Side-chain substitutions in a nanobody against an Actinomadura DUF3024 protein

The target was a DUF3024 domain-containing protein from Actinomadura.

Target sequence: MGQTSLIRYRVRRAVQHRYLEWRALRNRDIVMAHLDALVPPLERRGWRCVKTYEPDVVPVRVPLLRIYGADIAMTLCVLAVPYGLWSYYEAARGRDAWFCPCGDAEWAAETVDEFLRERSSTR

Starting nanobody, numbered sequentially and not by an antibody scheme: EVKLVESGGGLVQPGGSLRLSCAASGFTSSIEYMGWYRQTPGKQRDLVADIKSSGTARYGDSVKGRFTISRDNTKNTVYLQMNSLKPEDTAVYYCAAWVRGLPNNAYWGQGTQVTVSS

Computed backbone of the complex, before any changes:
């Protein structure tokens, strides 16, 4: 029983993950625009941003924005959500986690800033 | 069991006001964002307003200055005060709740119709 259920779970996750990646890759202009818009307000708040939009020796399938502070870092991507909407996700291999909505880069940058400062202070 | 229940929609003349409410129940985690989106037939849902648990709000460009969002964290309820309504505000208004950290983290209400017509 556990092996069959685990296999179905793993297949479902793999299909869902590939679908989300395919939608992001199919809409690269929208995805990159949302990531690009986030850079100026983050840099104003003192964060360093590195764009990884094109494949290199590492197989990066969706555009990534890497955000760095003194001893803390975060990576965001943009994925589609239902009803024609887009959101920032904290990127992890196979385990992307929803972070905040797209559409207002200043508000999103404030959210990232609050999150990273809170994560840093609990160390 | 998670539920979002909208109320307050209806028919109103241009220049009029409406107040929407959305009550959330069944959540075991804190709701990071609550808000309102609207949709007209054949189009995608557009942001009207979002509000964080901290009370910080954002608005779509077309409603800034006319709409005010507020939130009661003790009741998990969000309100939208809509003033100076225009025919272009006519849409189905959907309540949304967003919980951070999970892949499937958005919850939606059934929608309430707002019609602005002379």
């Amino acid at each position: 029983m556990g092996q069959t259920s685990l296999i179905r779970y793993r297949v479902r996750r793999a299909v869902q993950h590939r679908y989300l990646e395919w939608r992001a890759l199919r809409n690269r202009d929208i995805v990159m625009a949302h990531l690009d818009a986030l850079v100026p307000p983050l840099e104003r708040r003192g964060w360093r941003c590195v764009k990884t939009y094109e494949p290199d020796v590492v197989p990066v399938r969706v555009p990534l924005l890497r955000i760095y502070g003194a001893d803390i870092a975060m990576t965001l991507c943009v994925l589609a959500v239902p009803y024609g909407l887009w959101s920032y996700y904290e990127a992890a291999r196979g385990r992307d986690a929803w972070f905040c909505p797209c559409g207002d880069a200043e508000w999103a940058a404030e959210t990232v800033d609050e999150f990273l400062r809170e994560r840093s202070s609990t160390r | 069991e998670v539920k979002l229940v909208e109320s307050g929609g209806g028919l109103v003349q241009p220049g009029g006001s409406l107040r929407l409410s959305c009550a959330a129940s069944g959540f075991t985690s804190s709701i990071e964002y609550m808000g309102w989106y609207r949709q007209t037939p054949g189009k995608q849902r557009d942001l009207v307003a979002d509000i964080k648990s901290s009370g910080t709000a954002r608005y779509g460009d077309s409603v800034k200055g006319r709409f005010t969002i507020s939130r009661d964290n003790t009741k998990n309820t969000v309100y939208l005060q809509m003033n100076s309504l225009k025919p272009e505000d006519t849409a189905v208004y959907y309540c949304a709740a967003w919980v951070r950290g999970l892949p499937n983290n958005a919850y939606w209400g059934q929608g309430t119709q707002v019609t602005v017509s002379s």

Every structure and binding outcome here was predicted from a computed model of the interface, and none was measured.

Round 1 changed the binder's Pro103 to Tyr in CDR3, the third of its binding loops. The proline had only grazed the target's Tyr89 and Asp96. The variant scored level with the starting design, which remained the baseline, the best design so far and the one on which the next substitution was made. The tyrosine found no lasting contact, so its larger ring apparently had nothing to contribute.

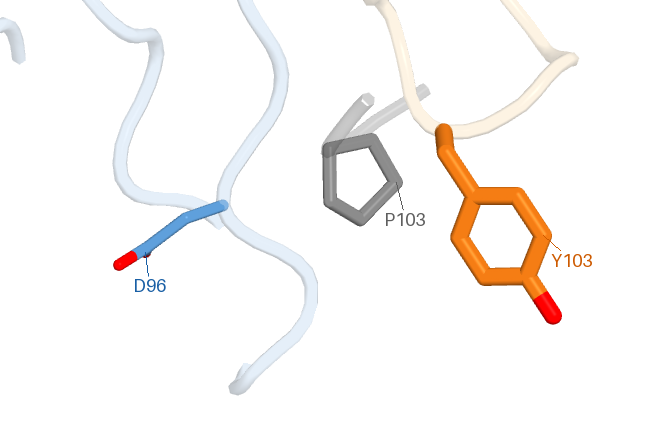
Pro103 to Tyr near target Asp96, with the old side chain in gray, the new one in orange and the target in blue. Throughout, dashed lines are the polar contacts of just the one model drawn; some don't hold up in repeat predictions, and the text doesn't count them.

Round 2 changed Thr56 to Arg in CDR2, where the threonine lay in light contact with the target's Trp107 and Glu110. The predicted effect was neutral, and the baseline stood. The arginine rested against Glu110 and formed a salt bridge with it. Charged groups must shed water to pair, and that cost may have cancelled the gain.

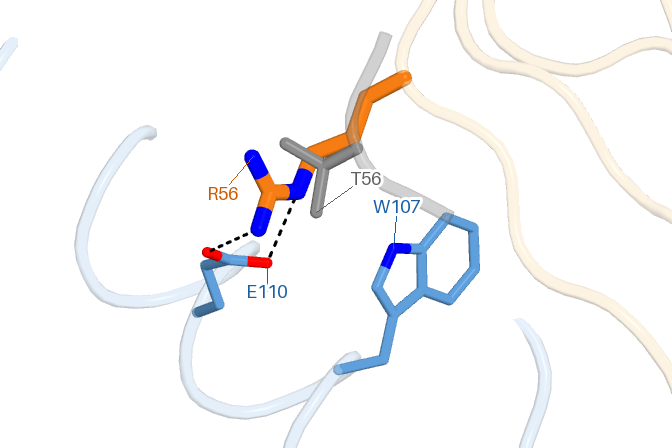
Thr56 to Arg, with target Trp107 and Glu110.

In round 3 the substitution was Tyr33 to Lys in CDR1. The tyrosine had lain against the target's Trp98, Cys100 and Trp107 and hydrogen-bonded to Thr111. The modelled interface deteriorated, and the lysine was dropped. It could not be placed reliably, so its contacts were unknown, although a charge would plausibly be a poor match for so nonpolar a patch.

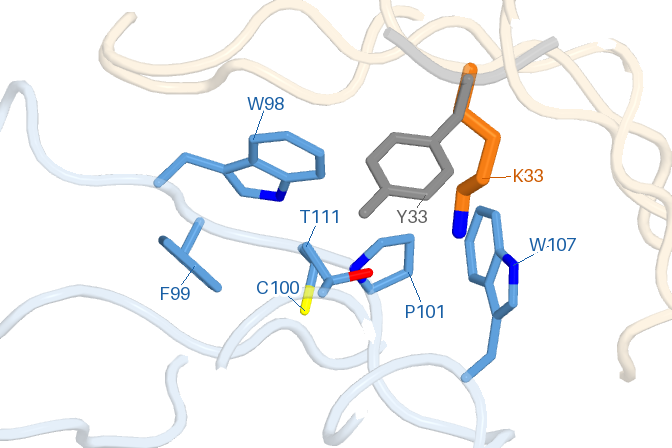
Tyr33 to Lys, with target Trp98, Cys100, Trp107 and Thr111.

Round 4 changed Asn105 to Phe in CDR3, replacing a residue that leaned on the target's Trp98. Predicted binding was about the same, so the asparagine stayed. The phenylalanine lay against the target's Val81 and Pro82 instead, which suggested an exchange of one contact surface for another of similar worth.

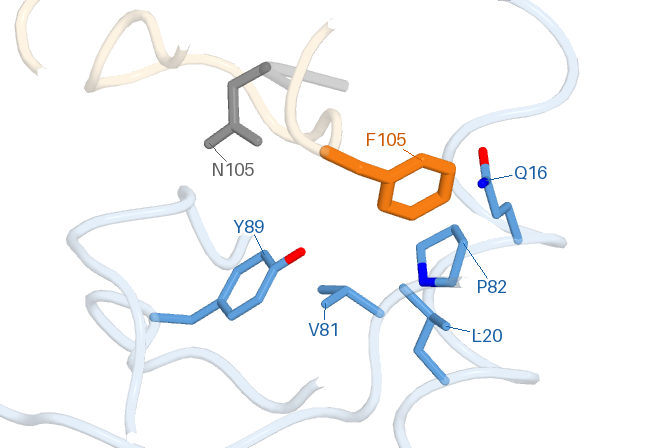
Asn105 to Phe near target Val81, Pro82 and Tyr89, with the old binder laid onto the new pose.

Round 5 changed Tyr33 to Ile, again removing the ring that met the target's Trp98, Cys100 and Trp107, along with the hydrogen bond to Thr111. This variant scored above the baseline and replaced it. The isoleucine nestled against the target's Pro101 and Trp107, and the binder's Lys52 gained close contact with target Thr111. A compact, nonpolar side chain seemed to suit this patch better than either tyrosine or lysine.

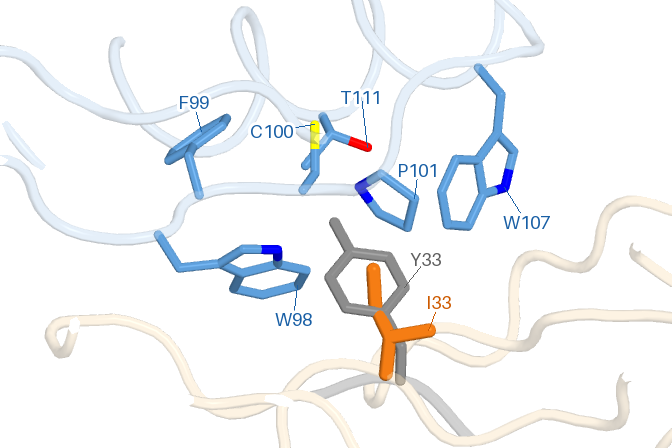
Tyr33 to Ile, with target Trp98, Pro101, Trp107 and Thr111.

Round 6 changed Pro103 to Ile. In the new baseline, this CDR3 proline touched the target's Arg13, and its backbone hydrogen-bonded to Tyr89. The modelled interface held steady, and proline was retained. The isoleucine kept the backbone bond and reached the target's His17 and Leu20, while the binder's Ile33 picked up target Trp98. The backbone may have mattered more here than the side chain.

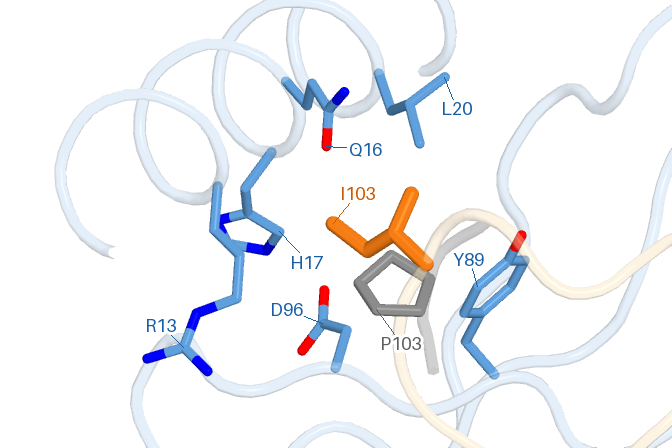
Pro103 to Ile, with target Arg13, His17, Leu20 and Tyr89.

Round 7 changed Arg100 to Ala in CDR3. The arginine had stretched along the target's Trp98 and Phe99 and hydrogen-bonded to the backbone of Phe99. The substitution was predicted to diminish binding and was not kept. Alanine only brushed target Trp98, and the binder's Arg58 lost its contact with target Pro101. A methyl group was probably too small to cover the tryptophan.

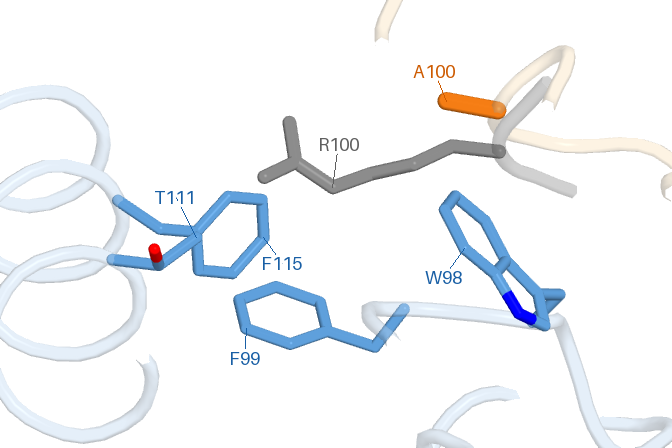
Arg100 to Ala, with target Trp98 and Phe99.

In round 8 the substitution was Lys52 to Thr in CDR2. The lysine had lain against the target's Trp107 and Thr111, hydrogen-bonded to Thr111, and formed salt bridges with Glu110 and Glu114. The variant scored far below the baseline and was discarded. Threonine kept only the contact with Trp107. Elsewhere, the binder's Ile33 gained target Trp98 and Cys100, while its Arg58 lost target Pro101. The likely cause of the drop was that a short, neutral side chain could neither reach nor complement the acidic face of the target's helix.

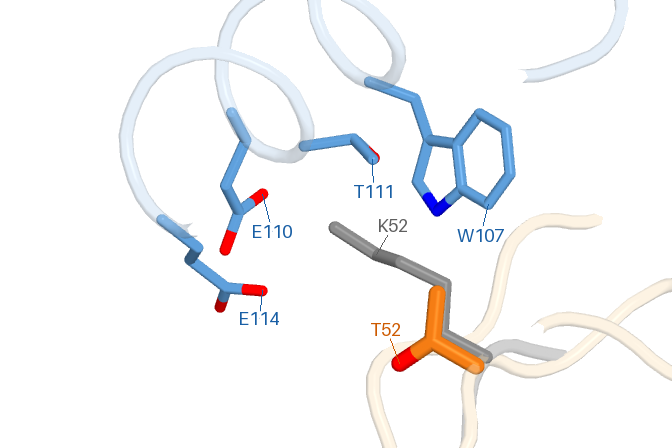
Lys52 to Thr, with target Trp107, Glu110, Thr111 and Glu114.

Round 9 changed Arg100 to Leu, at the CDR3 position that covered the target's Trp98 and Phe99 and bonded to the Phe99 backbone. The predicted effect was negative, so arginine remained. Leucine touched the target's Phe99 and Phe115 but gave up both the hydrogen bond and target Trp98, and the binder's own Trp98 lost contact with target Val81. As with alanine, poorer coverage of the target's tryptophan may have been the cost.

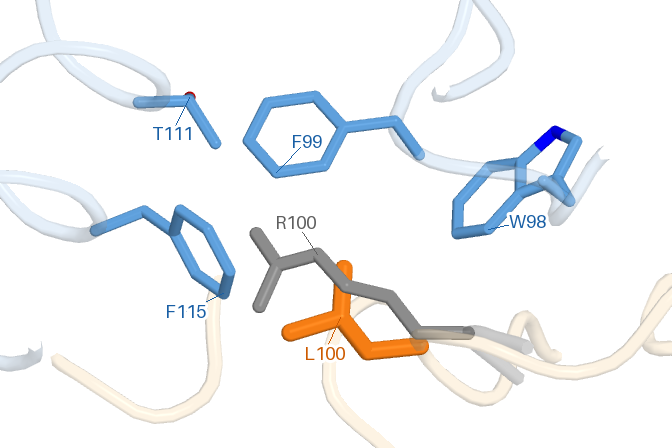
Arg100 to Leu, with target Trp98, Phe99 and Phe115.

Round 10 changed Thr56 to Leu, replacing the CDR2 residue that skimmed the target's Trp107 and Glu110. The modelled interface deteriorated, and the baseline was unchanged. Leucine made fuller contact with both residues, but the binder's Lys52 lost its salt bridge to Glu110. Arginine had been tolerated here, so size alone was an unlikely cause. More probably, a nonpolar group beside the glutamate disturbed its pairing without offering a charge in return.

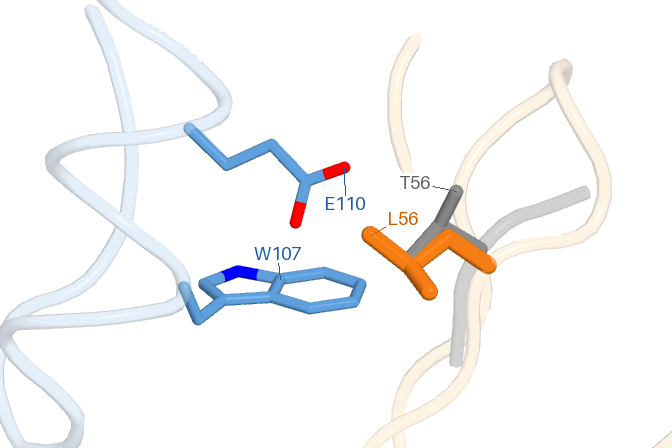
Thr56 to Leu, with target Trp107 and Glu110.

In round 11 the substitution was Asn105 to Gly, removing the CDR3 side chain that rested on the target's Trp98. It was predicted to boost binding and joined Ile33 in the baseline. Glycine made only faint contact with the target's Tyr89 and Trp98, but the binder's neighbouring Asn104 now met target Pro82. Glycine allows backbone angles that are difficult for other residues, so it may have let the loop settle more comfortably.

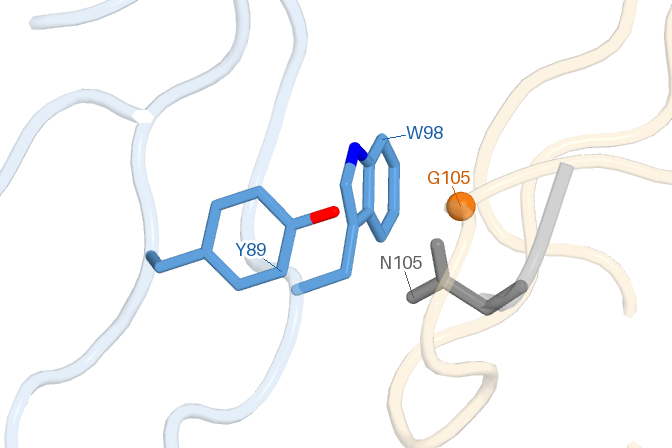
Asn105 to Gly, with target Tyr89 and Trp98.

Round 12 applied Lys52 to Thr to this updated baseline, in which the lysine still touched the target's Trp107, bonded to Thr111 and paired with Glu110 and Glu114. The predicted effect was strongly negative, and lysine was kept. Threonine again held only Trp107, suggesting that the change in CDR3 had done nothing to relieve the need for these polar interactions.

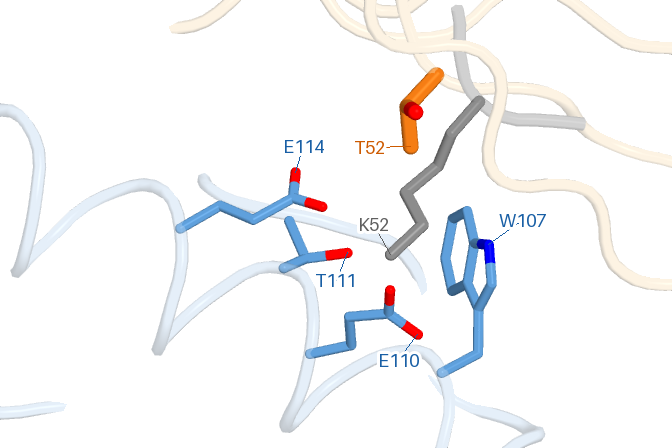
Lys52 to Thr, shown beside target Trp107, Glu110, Thr111 and Glu114.

Round 13 changed Lys52 to Leu, setting a nonpolar side chain where the lysine had engaged the target's Trp107, Glu110, Thr111 and Glu114. The modelled interface deteriorated sharply, and the variant was set aside. Leucine, like threonine, retained only Trp107. The binder's Gln44 also lost target Tyr83, and its Arg58 lost both target Pro101 and a hydrogen bond to the backbone of Cys102. Taken together, the replacements pointed to lysine's charge and reach as the important features.

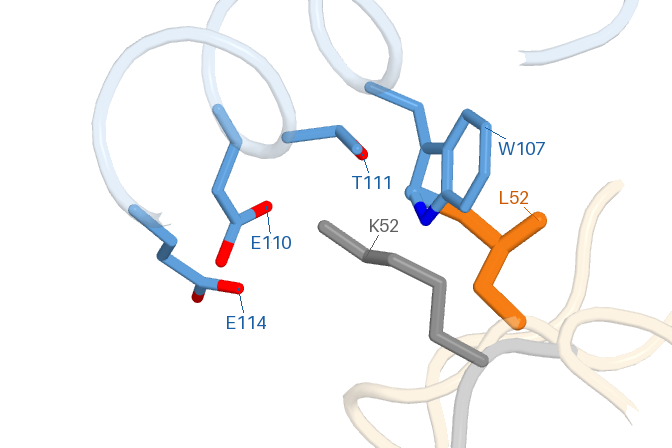
Lys52 to Leu, with target Trp107, Glu110, Thr111 and Glu114.

Round 14 changed Arg100 to Pro. The arginine still lay across the target's Trp98 and Phe99 and bonded to the latter's backbone. The variant scored about even with the baseline and was not adopted. Proline kept firm contact with target Trp98 but lost Phe99 and the hydrogen bond, and the binder's Ile33 lost target Pro101. The bond therefore seemed dispensable, perhaps because proline covered the tryptophan and stiffened the loop. Alanine and leucine had been tried on an earlier baseline, however, so the comparison was imperfect.

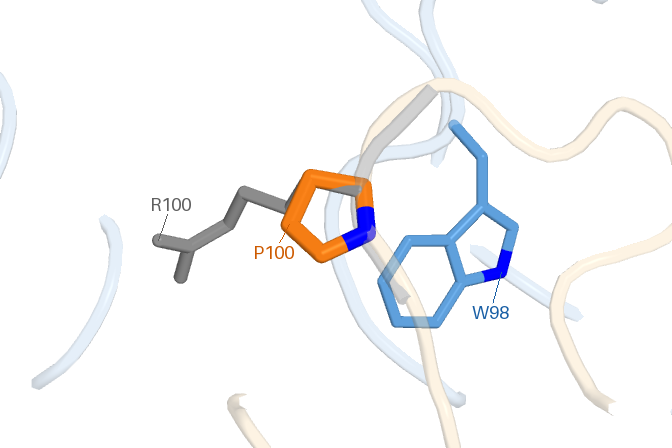
Arg100 to Pro near target Trp98, with the old binder laid onto the new pose.

In round 15 the substitution was Arg58 to Tyr in CDR2. The arginine had touched the target's Pro101, Asp104 and Trp107 and hydrogen-bonded to the backbone of Cys102. The modelled interface improved, and Tyr58 entered the baseline. The tyrosine lay against the target's Gly103, Asp104 and Trp107, while the binder's Asp50 lost contact with that tryptophan. A flat ring can approach closely where glycine leaves a loop's backbone exposed, and this fit may have outweighed the lost hydrogen bond.

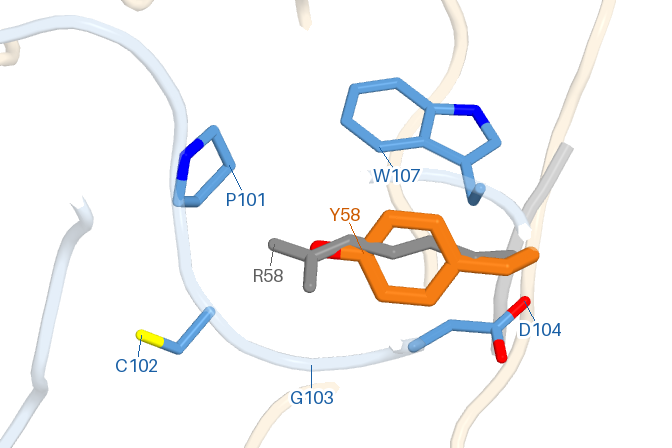
Arg58 to Tyr, with target Pro101, Cys102, Gly103, Asp104 and Trp107.

Round 16 returned to Pro103 to Ile, with the proline now engaging the target only through its backbone bond to Tyr89. Predicted binding was essentially unchanged, and proline stayed. Isoleucine preserved the bond and added contact with the target's Arg13, Gln16, His17 and Leu20. This largely polar surface apparently offered little reward for a nonpolar side chain.

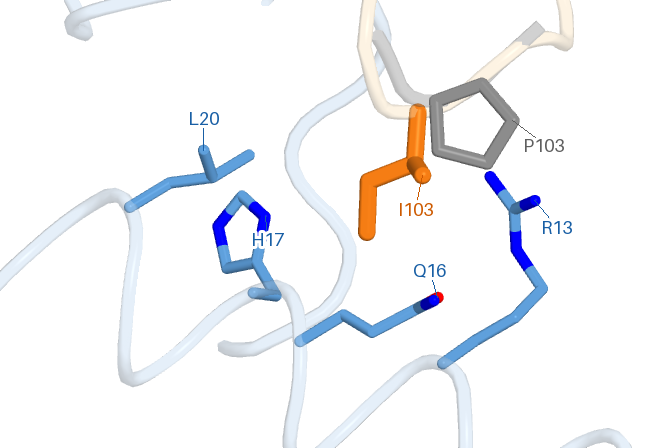
Pro103 to Ile, with target Arg13, Gln16, His17 and Leu20.

Round 17 changed Leu102 to Val in CDR3, where the leucine made only glancing contact with the target's Trp98. The variant scored below the baseline and was not carried forward. Valine touched that tryptophan just as lightly, and the binder's Asp50 regained target Trp107, so the contacts did not explain the result.

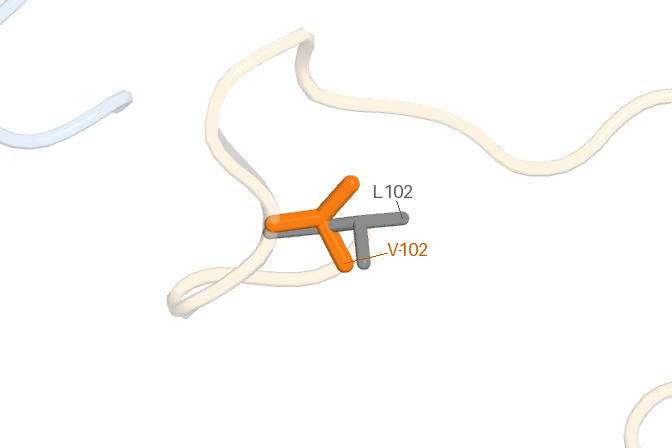
Leu102 to Val in the binder's CDR3.

The best design overall combined Tyr33 to Ile, Arg58 to Tyr and Asn105 to Gly. It scored far above the starting nanobody, and its interface was modelled with confidence.

Final sequence: EVKLVESGGGLVQPGGSLRLSCAASGFTSSIEIMGWYRQTPGKQRDLVADIKSSGTAYYGDSVKGRFTISRDNTKNTVYLQMNSLKPEDTAVYYCAAWVRGLPNGAYWGQGTQVTVSS

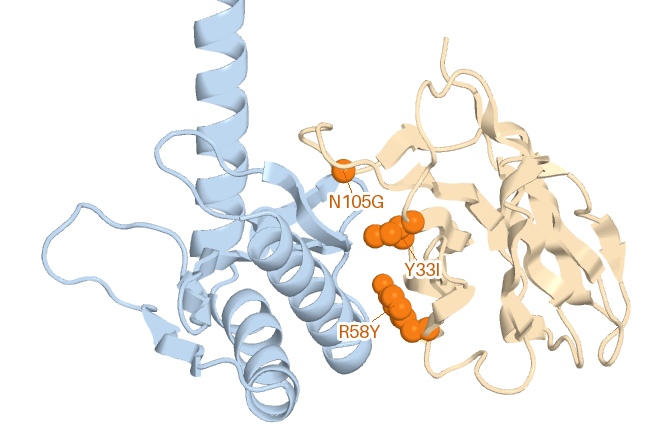
The whole final complex, with the target in pale blue, the binder in pale orange and the side chains that differ from the start as orange spheres.

The predictions favored a binder that surrounded the target's Trp107 and answered the acidic helix on which it sat. That meant, above all, the long, positively charged Lys52 reaching target Glu110, Thr111 and Glu114, supported by a compact nonpolar residue at binder position 33 and an aromatic ring at 58. In CDR3 they favored a residue at 100 that covered the target's Trp98, as arginine and proline did, together with leucine at 102 and glycine at 105. Position 103 bonded to target Tyr89 through its backbone and gained nothing from larger side chains.

Other contacts in the final model were never varied, so their worth was untested. The binder's Trp98 met target Val81, Trp98 and Pro101, its Asn104 met target Pro82, and its framework residues Tyr37, Gln44, Arg45 and Trp108 held the target's stretch from Tyr83 to Leu85.

The predictions weighed most heavily against shorter, uncharged residues at binder position 52. They also disfavored lysine at 33, leucine at 56, alanine or leucine at 100, and valine at 102. Added contact alone was a poor guide to predicted binding, especially where it came at the expense of a neighbouring salt bridge.